The target, vertebrate large ribosomal subunit protein mL53: MAASAAQVVLKTVKSISVRFCPFESNVRATREFLYAVSSSRARSSNINCDVTVDVKHDKSEPVINIIFGDGDRLVMKGAHLTTGEMLSAFNSRCIAKNQKVEEGTKK

The starting binder, a nanobody: ELQLVESGGGLVQAGGSLTVSCAASGFTVSTVLMGWSRQAPGKERELVAAIFPSGSTYYADTVKGRFTISRDNAKNTLYLQMNSLKPEDTAMYYCAAHIIRRDGRPIRSNVYWGQGTQVTVSG

Structure prediction before any mutation:
């Protein structure tokens, strides 16, 4: 795996919305991603980040919709994504945005 | 301590009827998403029917009009009434519960499965 749950920092994240059909076979990675971004470690990095879950039964593919504080949006339609792939895509954006925030706010 | 126990499977002739049951313990069936899935030999598990806490139901197209999901809250039991059975309904039938805790952190989404009950439709 290129990234792990221990690397999740939500400082630059405004909201995360997870939509999935829990009885389908294509949702394991999405549930693991939800657990990672809603963990106590992740929460402590930004108590104002909203994490929401929408449970469906219509066999629709899982969708993860992320809105960052700067207004950018990441959508992962990851029926075939591994947990590591999801976390890598998410974490790389969080890291890049956090570096910009730190550069802009350092004295 | 959470447990799902299916029963009521068996051999039935095509055109016949059968009810399978799922006795739940460790949680209240009316408070969670419950469902029935089936798996035939060489096939993937497929969702057959589901019932939400609200009472809203879902049925797969292959069983719509023939199967009915219901629950008895006093007995804490989920049911699947199967009518007009066909040989292609032959499968292991699994009870499932999706329990999600949204009021705490981390958000915990878990699916629990029973061991299944065999339904065999001959003819």
């Amino acid at each position: 795996m290129a990234a792990s749950a221990a690397q999740v920092v939500l400082k630059t994240v405004k909201s995360i919305s997870v939509r999935f059909c829990p009885f389908e076979s294509n949702v394991r990675a999405t549930r693991e991603f939800l657990y990672a971004v809603s963990s106590s470690r992740a929460r402590s990095s930004n108590i104002n980040c909203d994490v929401t879950v929408d449970v469906k039964h219509d066999k629709s593919e899982p969708v993860i919709n992320i809105i960052f504080g700067d207004g950018d949006r990441l959508v992962m339609k990851g029926a075939h994504l591994t947990t590591g792939e999801m976390l890598s895509a998410f974490n790389s954006r969080c890291i890049a945005k956090n570096q910009k925030v730190e550069e802009g706010t350092k004295k | 301590e959470l447990q799902l126990v299916e029963s009521g499977g068996g051999l039935v002739q095509a055109g016949g009827s059968l009810t399978v049951s799922c006795a739940a313990s460790g949680f209240t069936v009316s408070t969670v998403l419950m469902g029935w899935s089936r798996q035939a030999p060489g096939k993937e598990r497929e969702l057959v029917a589901a019932i939400f806490p609200s009472g809203s139901t879902y049925y797969a197209d292959t069983v719509k009009g023939r199967f009915t999901i219901s629950r008895d809250n006093a007995k804490n039991t989920l049911y699947l009434q199967m009518n007009s059975l066909k040989p292609e309904d032959t499968a292991m039938y699994y009870c499932a519960a999706h329990i999600i805790r949204r009021d705490g952190r981390p958000i915990r989404s878990n699916v629990y499965w029973g061991q299944g009950t065999q339904v065999t439709v001959s003819g």

The site spans a target helix bearing Arg31, Leu34, Tyr35 and Ser38, strand residues Phe20, Val53 and Val55, and loop residues Pro22, Phe23 and His57. The nanobody's third binding loop, CDR3, covers most of it. CDR2 meets target His57, while CDR1 and the framework help surround target Phe23.

All structures here are computed, and each effect on binding is a judgement drawn from a modelled interface, not a measurement. Every step modifies the parent, meaning the best design so far. Numbering is sequential along each chain rather than by an antibody scheme, and residues belong to the binder unless assigned to the target.

Step 1. Would one expect the Ser109→Thr variant to bind less well than the parent?

Prediction: Yes, weaker binding is expected. Ser109 in CDR3 rests against target Arg31. Threonine keeps the hydroxyl and adds a methyl group, but the variant cannot be placed reliably on the target, so its contacts offer no explanation.

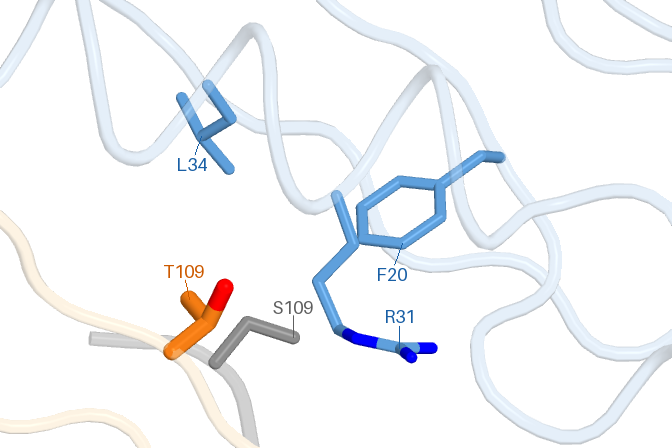
Ser109→Thr, with the old side chain in gray, the new in orange, and target Phe20, Arg31 and Leu34 in blue. Dashes in these pictures mark polar contacts in a single prediction; a bond that most other predictions lack is treated as absent in the text.

Step 2. Does Gly35→Trp compromise recognition of the target?

Prediction: Yes, modelled recognition suffers. Gly35 in CDR1 only grazes target Phe23, and with tryptophan no dependable complex emerges. Several binder side chains already surround that ring, probably leaving too little room for an indole.

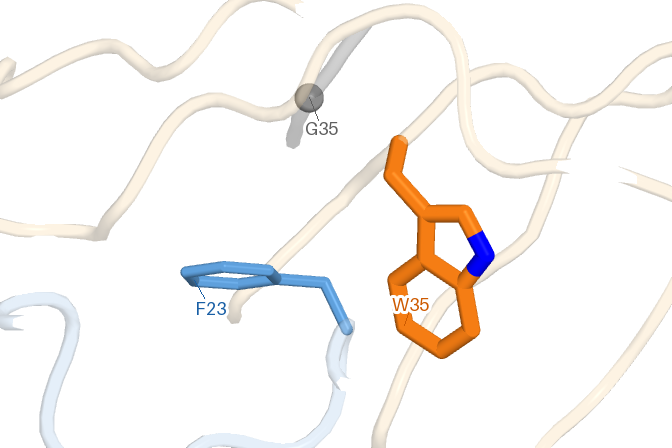
Gly35→Trp beside target Phe23.

Step 3. Can His98→Phe be regarded as beneficial for engaging the target?

Prediction: Yes, the computed benefit is large, and this variant becomes the parent. His98 in CDR3 lies against target Pro22, Phe23 and Val55. Phenylalanine keeps those contacts and also reaches target Phe20, suggesting that a nonpolar ring suits this hydrophobic patch better than a polar imidazole. Meanwhile, Ser109 exchanges its packing against target Arg31 for hydrogen bonding.

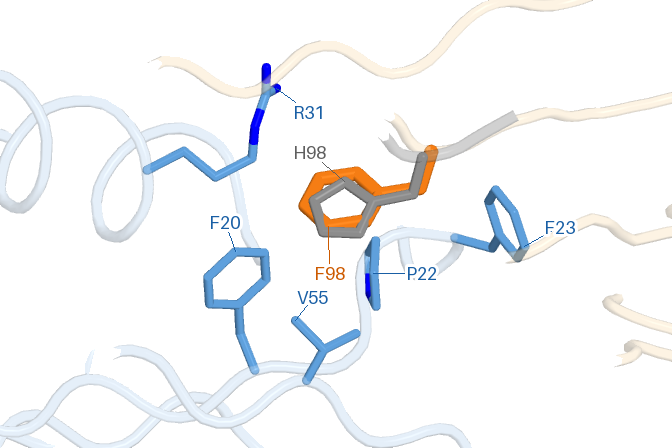
His98→Phe with target Phe20, Pro22, Phe23 and Val55.

Step 4. Should Phe52→Leu together with Arg105→His be expected to weaken binding?

Prediction: Yes, much weaker binding is expected. In the parent, Phe52 in CDR2 contacts target His57, and Arg105 in CDR3 lies along target Ser38, Ser40 and Arg43. Histidine should ease repulsion between the arginines, yet the variant finds no convincing placement. Either replacement, or both, could be responsible.

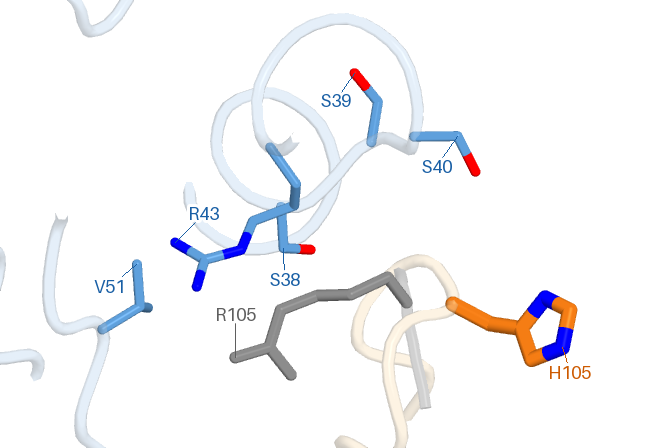
Arg105→His with target Ser38, Ser40 and Arg43.

Step 5. Do Arg102→Asn and Arg105→Leu compromise recognition?

Prediction: Yes, predicted recognition declines. Arg102 in CDR3 brushes target Val53 and Val55, whereas asparagine makes no lasting contact. Leu105 only skims target Ser38 and Ser40 and no longer meets target Arg43, although Pro106 gains contact with target Ser39. The long Arg105 side chain may be worth its unfavorable charge, but this pairing cannot establish that.

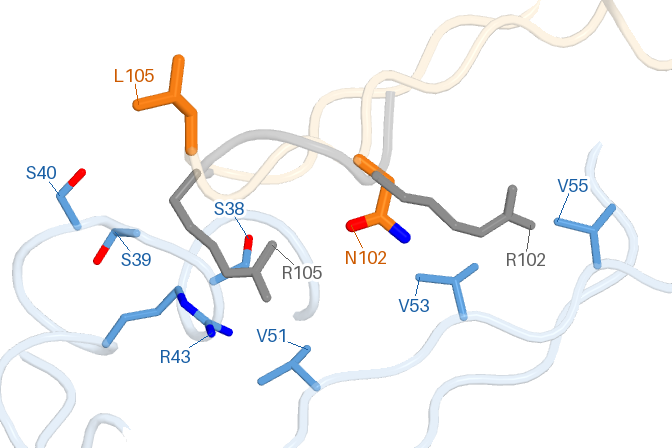
Arg102→Asn and Arg105→Leu with target Ser38, Ser40, Arg43, Val53 and Val55.

Step 6. Can Gly104→Pro with Ser109→Thr be considered beneficial?

Prediction: Yes, the predicted gain is large, and both are carried forward. Position 104 in CDR3 has no stable target contact before or after, and Thr109 hydrogen-bonds to target Arg31 just as serine does, including through the backbone. The contacts therefore leave the gain unexplained. Proline may stiffen the loop in a useful shape, or threonine, unfavorable in step 1, may fit differently now that Phe98 is present.

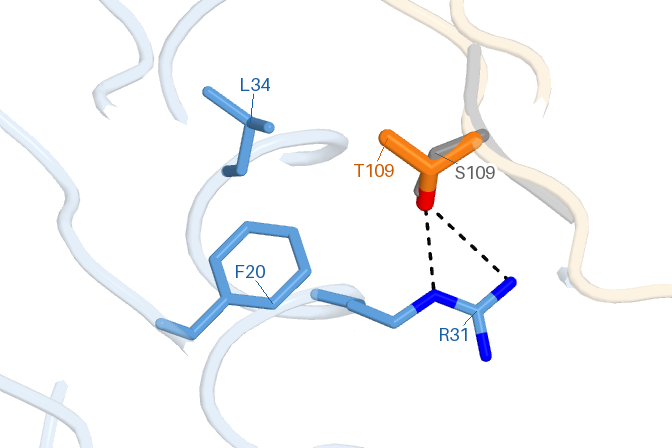
Ser109→Thr with target Phe20, Arg31 and Leu34.

Step 7. Would one anticipate weaker binding from Arg108→Gly plus Val111→Tyr?

Prediction: Yes, far weaker binding is anticipated. Within the parent's CDR3, Arg108 lightly touches target Tyr35, and Val111 sits against target Pro22 and Phe23. The variant yields no trustworthy arrangement. Glycine could loosen the loop and tyrosine could crowd the interface, but their effects cannot be separated.

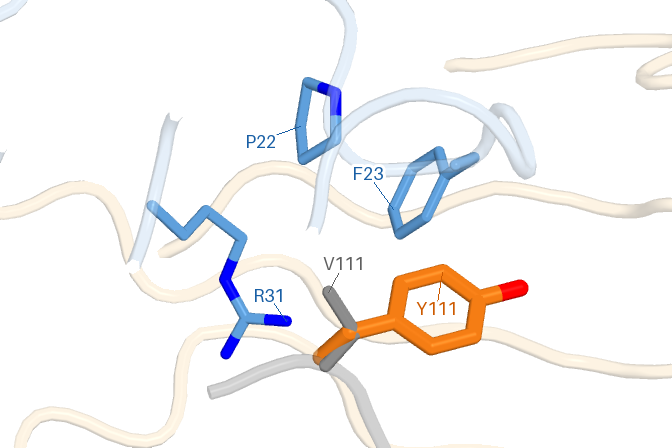
Val111→Tyr laid onto the parent's pose, with target Pro22, Phe23 and Arg31.

Step 8. Does Phe52→Glu impair recognition of the target?

Prediction: No, modelled recognition improves, and Glu52 joins the parent. Phenylalanine leans on target Val55 and His57, while glutamate forms a hydrogen bond to that histidine. Leu33 also gains contact with target His57, and Val111 loses target Pro22. A carboxylate is a good acceptor for an imidazole NH, which plausibly outweighs the lost packing.

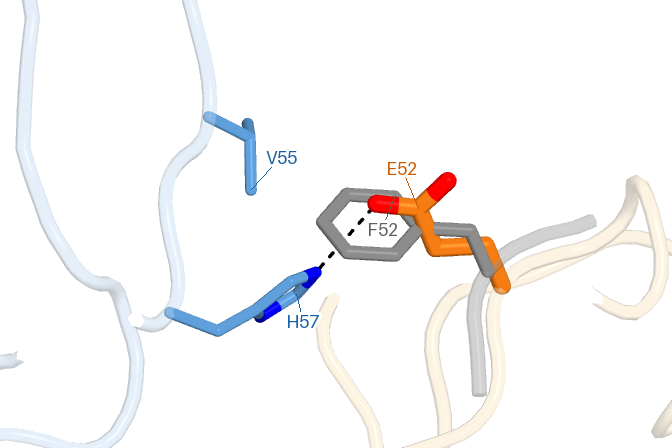
Phe52→Glu with target Val55 and His57.

Step 9. Is Thr109→Phe beneficial for engaging the target?

Prediction: No, it is computed to be highly detrimental. The ring settles against target Leu34, Ser38 and Val53 but gives up the hydrogen bonds to target Arg31. Ile100 loses target Val53, and Arg105 leaves target Arg43. The new packing apparently cannot compensate, even with an added hydrogen bond from Tyr58 to the backbone of target His57.

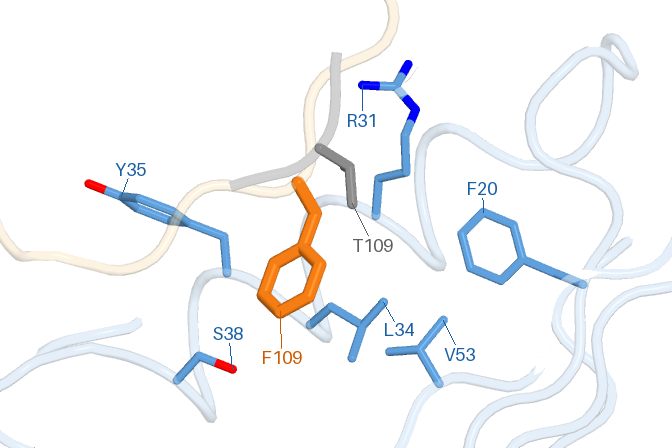
Thr109→Phe with target Arg31, Leu34, Ser38 and Val53.

Step 10. Would one expect the Arg102→Lys variant to bind less well than the parent?

Prediction: No, comparable binding is expected, and the parent keeps arginine. Arg102 has only a glancing contact with target Val53, and lysine has no persistent one. With the positive charge preserved, little seems to be at stake.

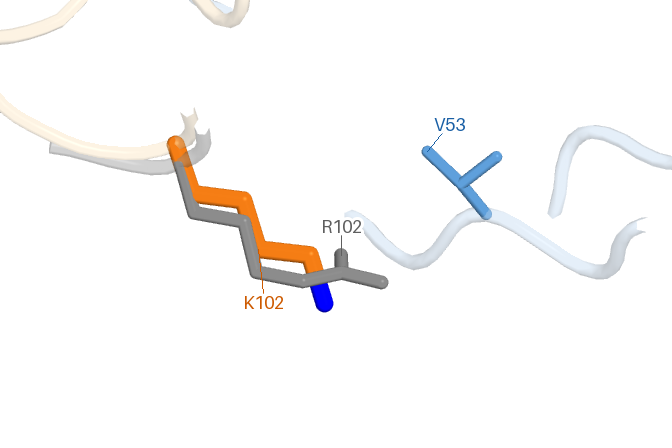
Arg102→Lys with target Val53.

Step 11. Does Tyr58→Phe compromise recognition?

Prediction: No, predicted recognition is essentially unaffected, and Tyr58 stays. Either ring at this CDR2 position rests on target His57, which framework Leu47 also contacts in the variant. The hydroxyl appears dispensable.

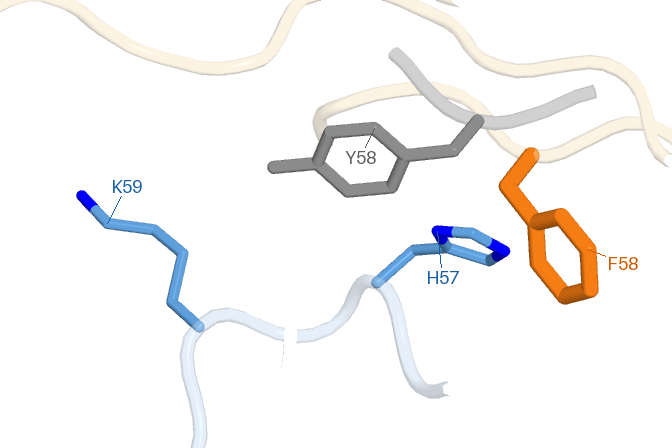
Tyr58→Phe with target His57 and Lys59.

Step 12. Can Ala96→Trp be regarded as beneficial?

Prediction: No, the modelled penalty is large. Ala96, at the base of CDR3, sets its methyl group against target Phe23. With tryptophan, the binder has no reliable position on the target. As in step 2, an indole probably takes up space that the target's ring needs.

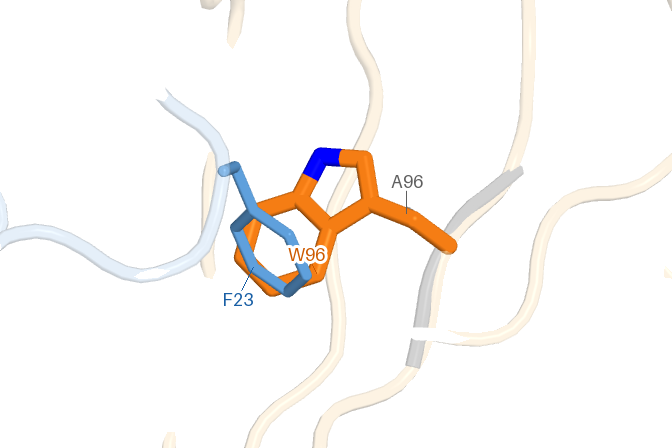
Ala96→Trp laid onto the parent's pose, with target Phe23.

Step 13. Should Ile100→Trp be expected to weaken binding?

Prediction: Yes, much weaker binding is expected. Ile100 in CDR3 contacts target Val53. Tryptophan keeps that contact, adds target Leu34 and Val51, and hydrogen-bonds to target Ser38, while Arg102 reaches target Cys49 and Val51. However, Ile107 loses target Leu34 and Arg105 loses target Arg43. The bulky ring may win its contacts by displacing neighbors that fit better.

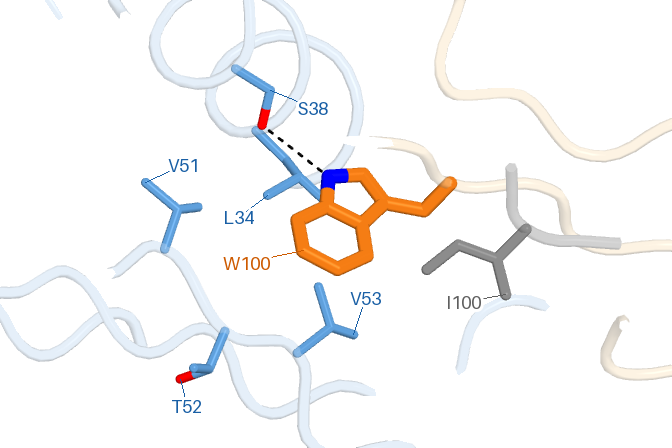
Ile100→Trp with target Leu34, Ser38, Val51 and Val53.

Step 14. Does Thr109→Glu impair recognition?

Prediction: Yes, computed recognition falls sharply. Glutamate replaces threonine's hydrogen bonds to target Arg31 with a salt bridge, and the binder shifts. Phe98 and Val111 gain contacts, but Pro106 leaves target Tyr35 and Arg105 leaves target Arg43. Pairing the charges seems to cost the loop its fit along the helix.

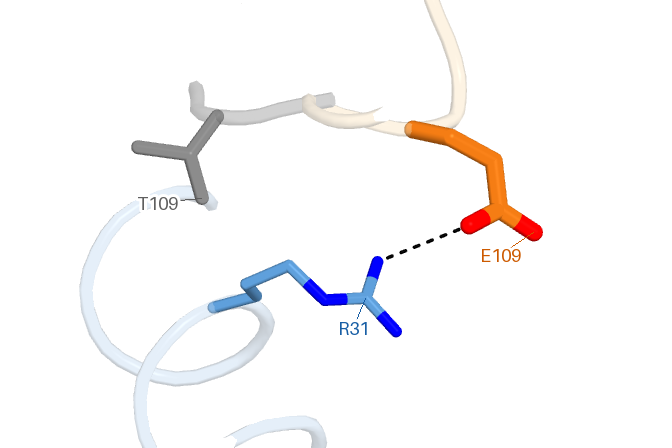
Thr109→Glu with target Arg31, the old binder laid onto the new pose.

Step 15. Are Tyr58→Phe and Ile100→Val together beneficial for engagement?

Prediction: No, they are predicted to make little difference, and neither is kept. Phe58 again preserves the contact with target His57, while the shorter Val100 no longer holds target Val53. Position 100 appears to tolerate trimming far better than the enlargement in step 13.

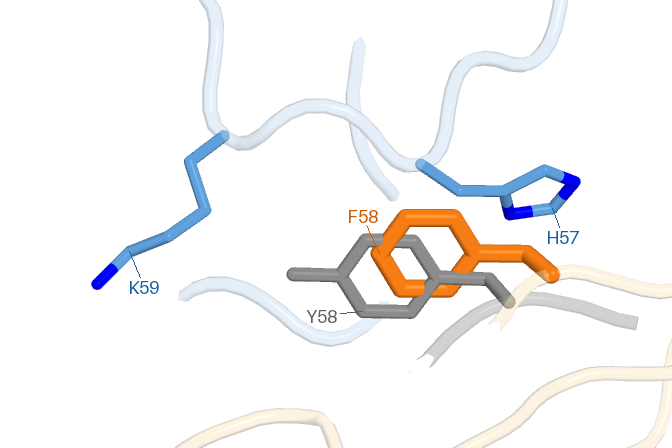
Tyr58→Phe near target His57 and Lys59.

Step 16. Would one anticipate weaker binding from Phe98→His with Thr109→Ser?

Prediction: Yes, weaker binding is anticipated. Both restore starting residues. His98 loses target Phe20, while Ser109 retains the hydrogen bonds to target Arg31. Ile107 gains target Val53 and Val111 regains target Pro22, evidently without making up the loss. This agrees with step 3, although serine may also contribute.

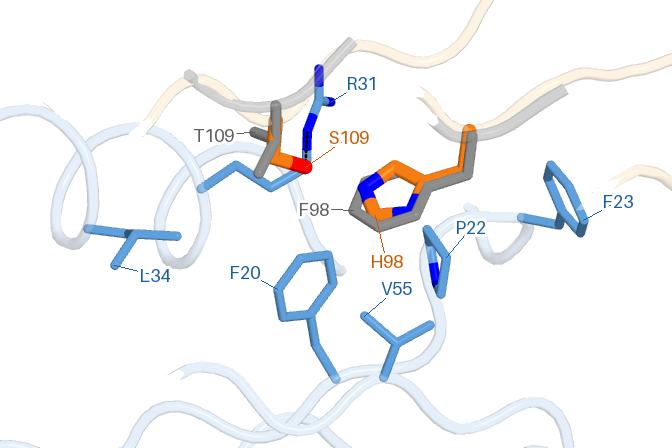
Phe98→His and Thr109→Ser with target Phe20, Pro22, Phe23, Arg31 and Val55.

Step 17. Does Pro106→Tyr compromise recognition?

Prediction: Yes, modelled recognition is severely compromised. Pro106 in CDR3 lies against target Tyr35. Tyrosine abandons that contact and merely brushes target Ser38, Ser39 and Arg43, while Arg105 parts from target Arg43. Proline probably supplies both a compact face for the target's aromatic ring and a backbone constraint that positions its neighbors.

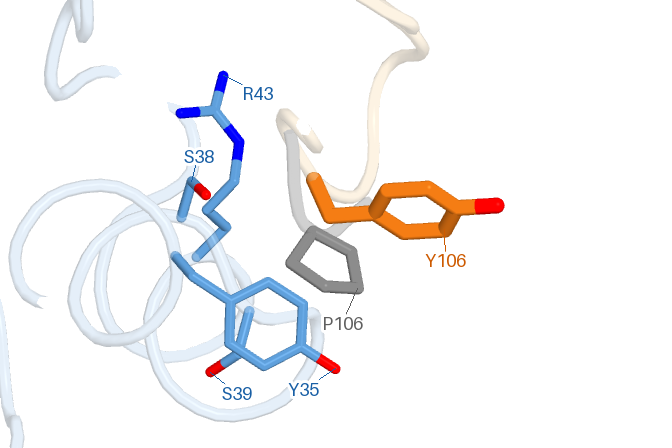
Pro106→Tyr with target Tyr35, Ser38, Ser39 and Arg43.

The best design is the one from step 8, carrying Phe52→Glu, His98→Phe, Gly104→Pro and Ser109→Thr. Its interface is modelled with confidence, and it is predicted to bind far better than the starting nanobody.

Its sequence: ELQLVESGGGLVQAGGSLTVSCAASGFTVSTVLMGWSRQAPGKERELVAAIEPSGSTYYADTVKGRFTISRDNAKNTLYLQMNSLKPEDTAMYYCAAFIIRRDPRPIRTNVYWGQGTQVTVSG

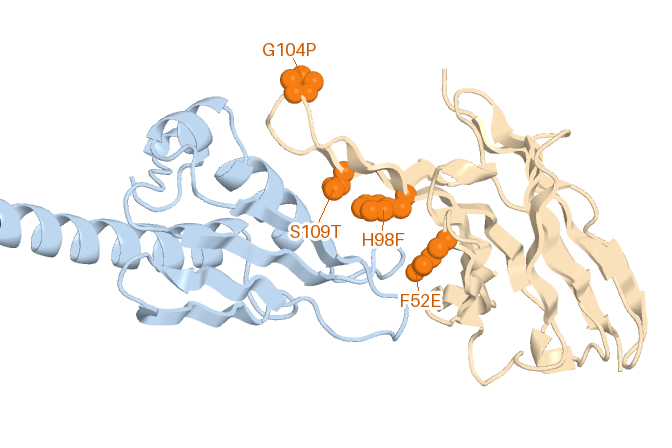
The final complex, with the target in pale blue, the binder in pale orange, and side chains that differ from the start as orange spheres.

Against this target, the predictions favor a hydrophobic center with polar contacts around it. Phe98 covers target Phe20, Pro22, Phe23 and Val55, while Leu33, Leu47, Ala96, Val111 and Trp113 enclose target Phe23. At target His57, they favor a hydrogen-bonding glutamate at position 52 and accept either tyrosine or phenylalanine at 58. Along the helix, they favor keeping Pro106 against target Tyr35 and a small hydroxyl-bearing residue at 109 bonded to target Arg31. Thr109 is supported in combination with Pro104, and the case for Arg105 rests only on paired replacements.

The predictions tolerate lysine at 102 and, alongside Phe58, valine at 100. They disfavor tryptophan at 35, 96 or 100, tyrosine at 106, and phenylalanine or glutamate at 109. Extra packing or a new salt bridge appears to be a poor trade when it disturbs the way CDR3 already lies on the target.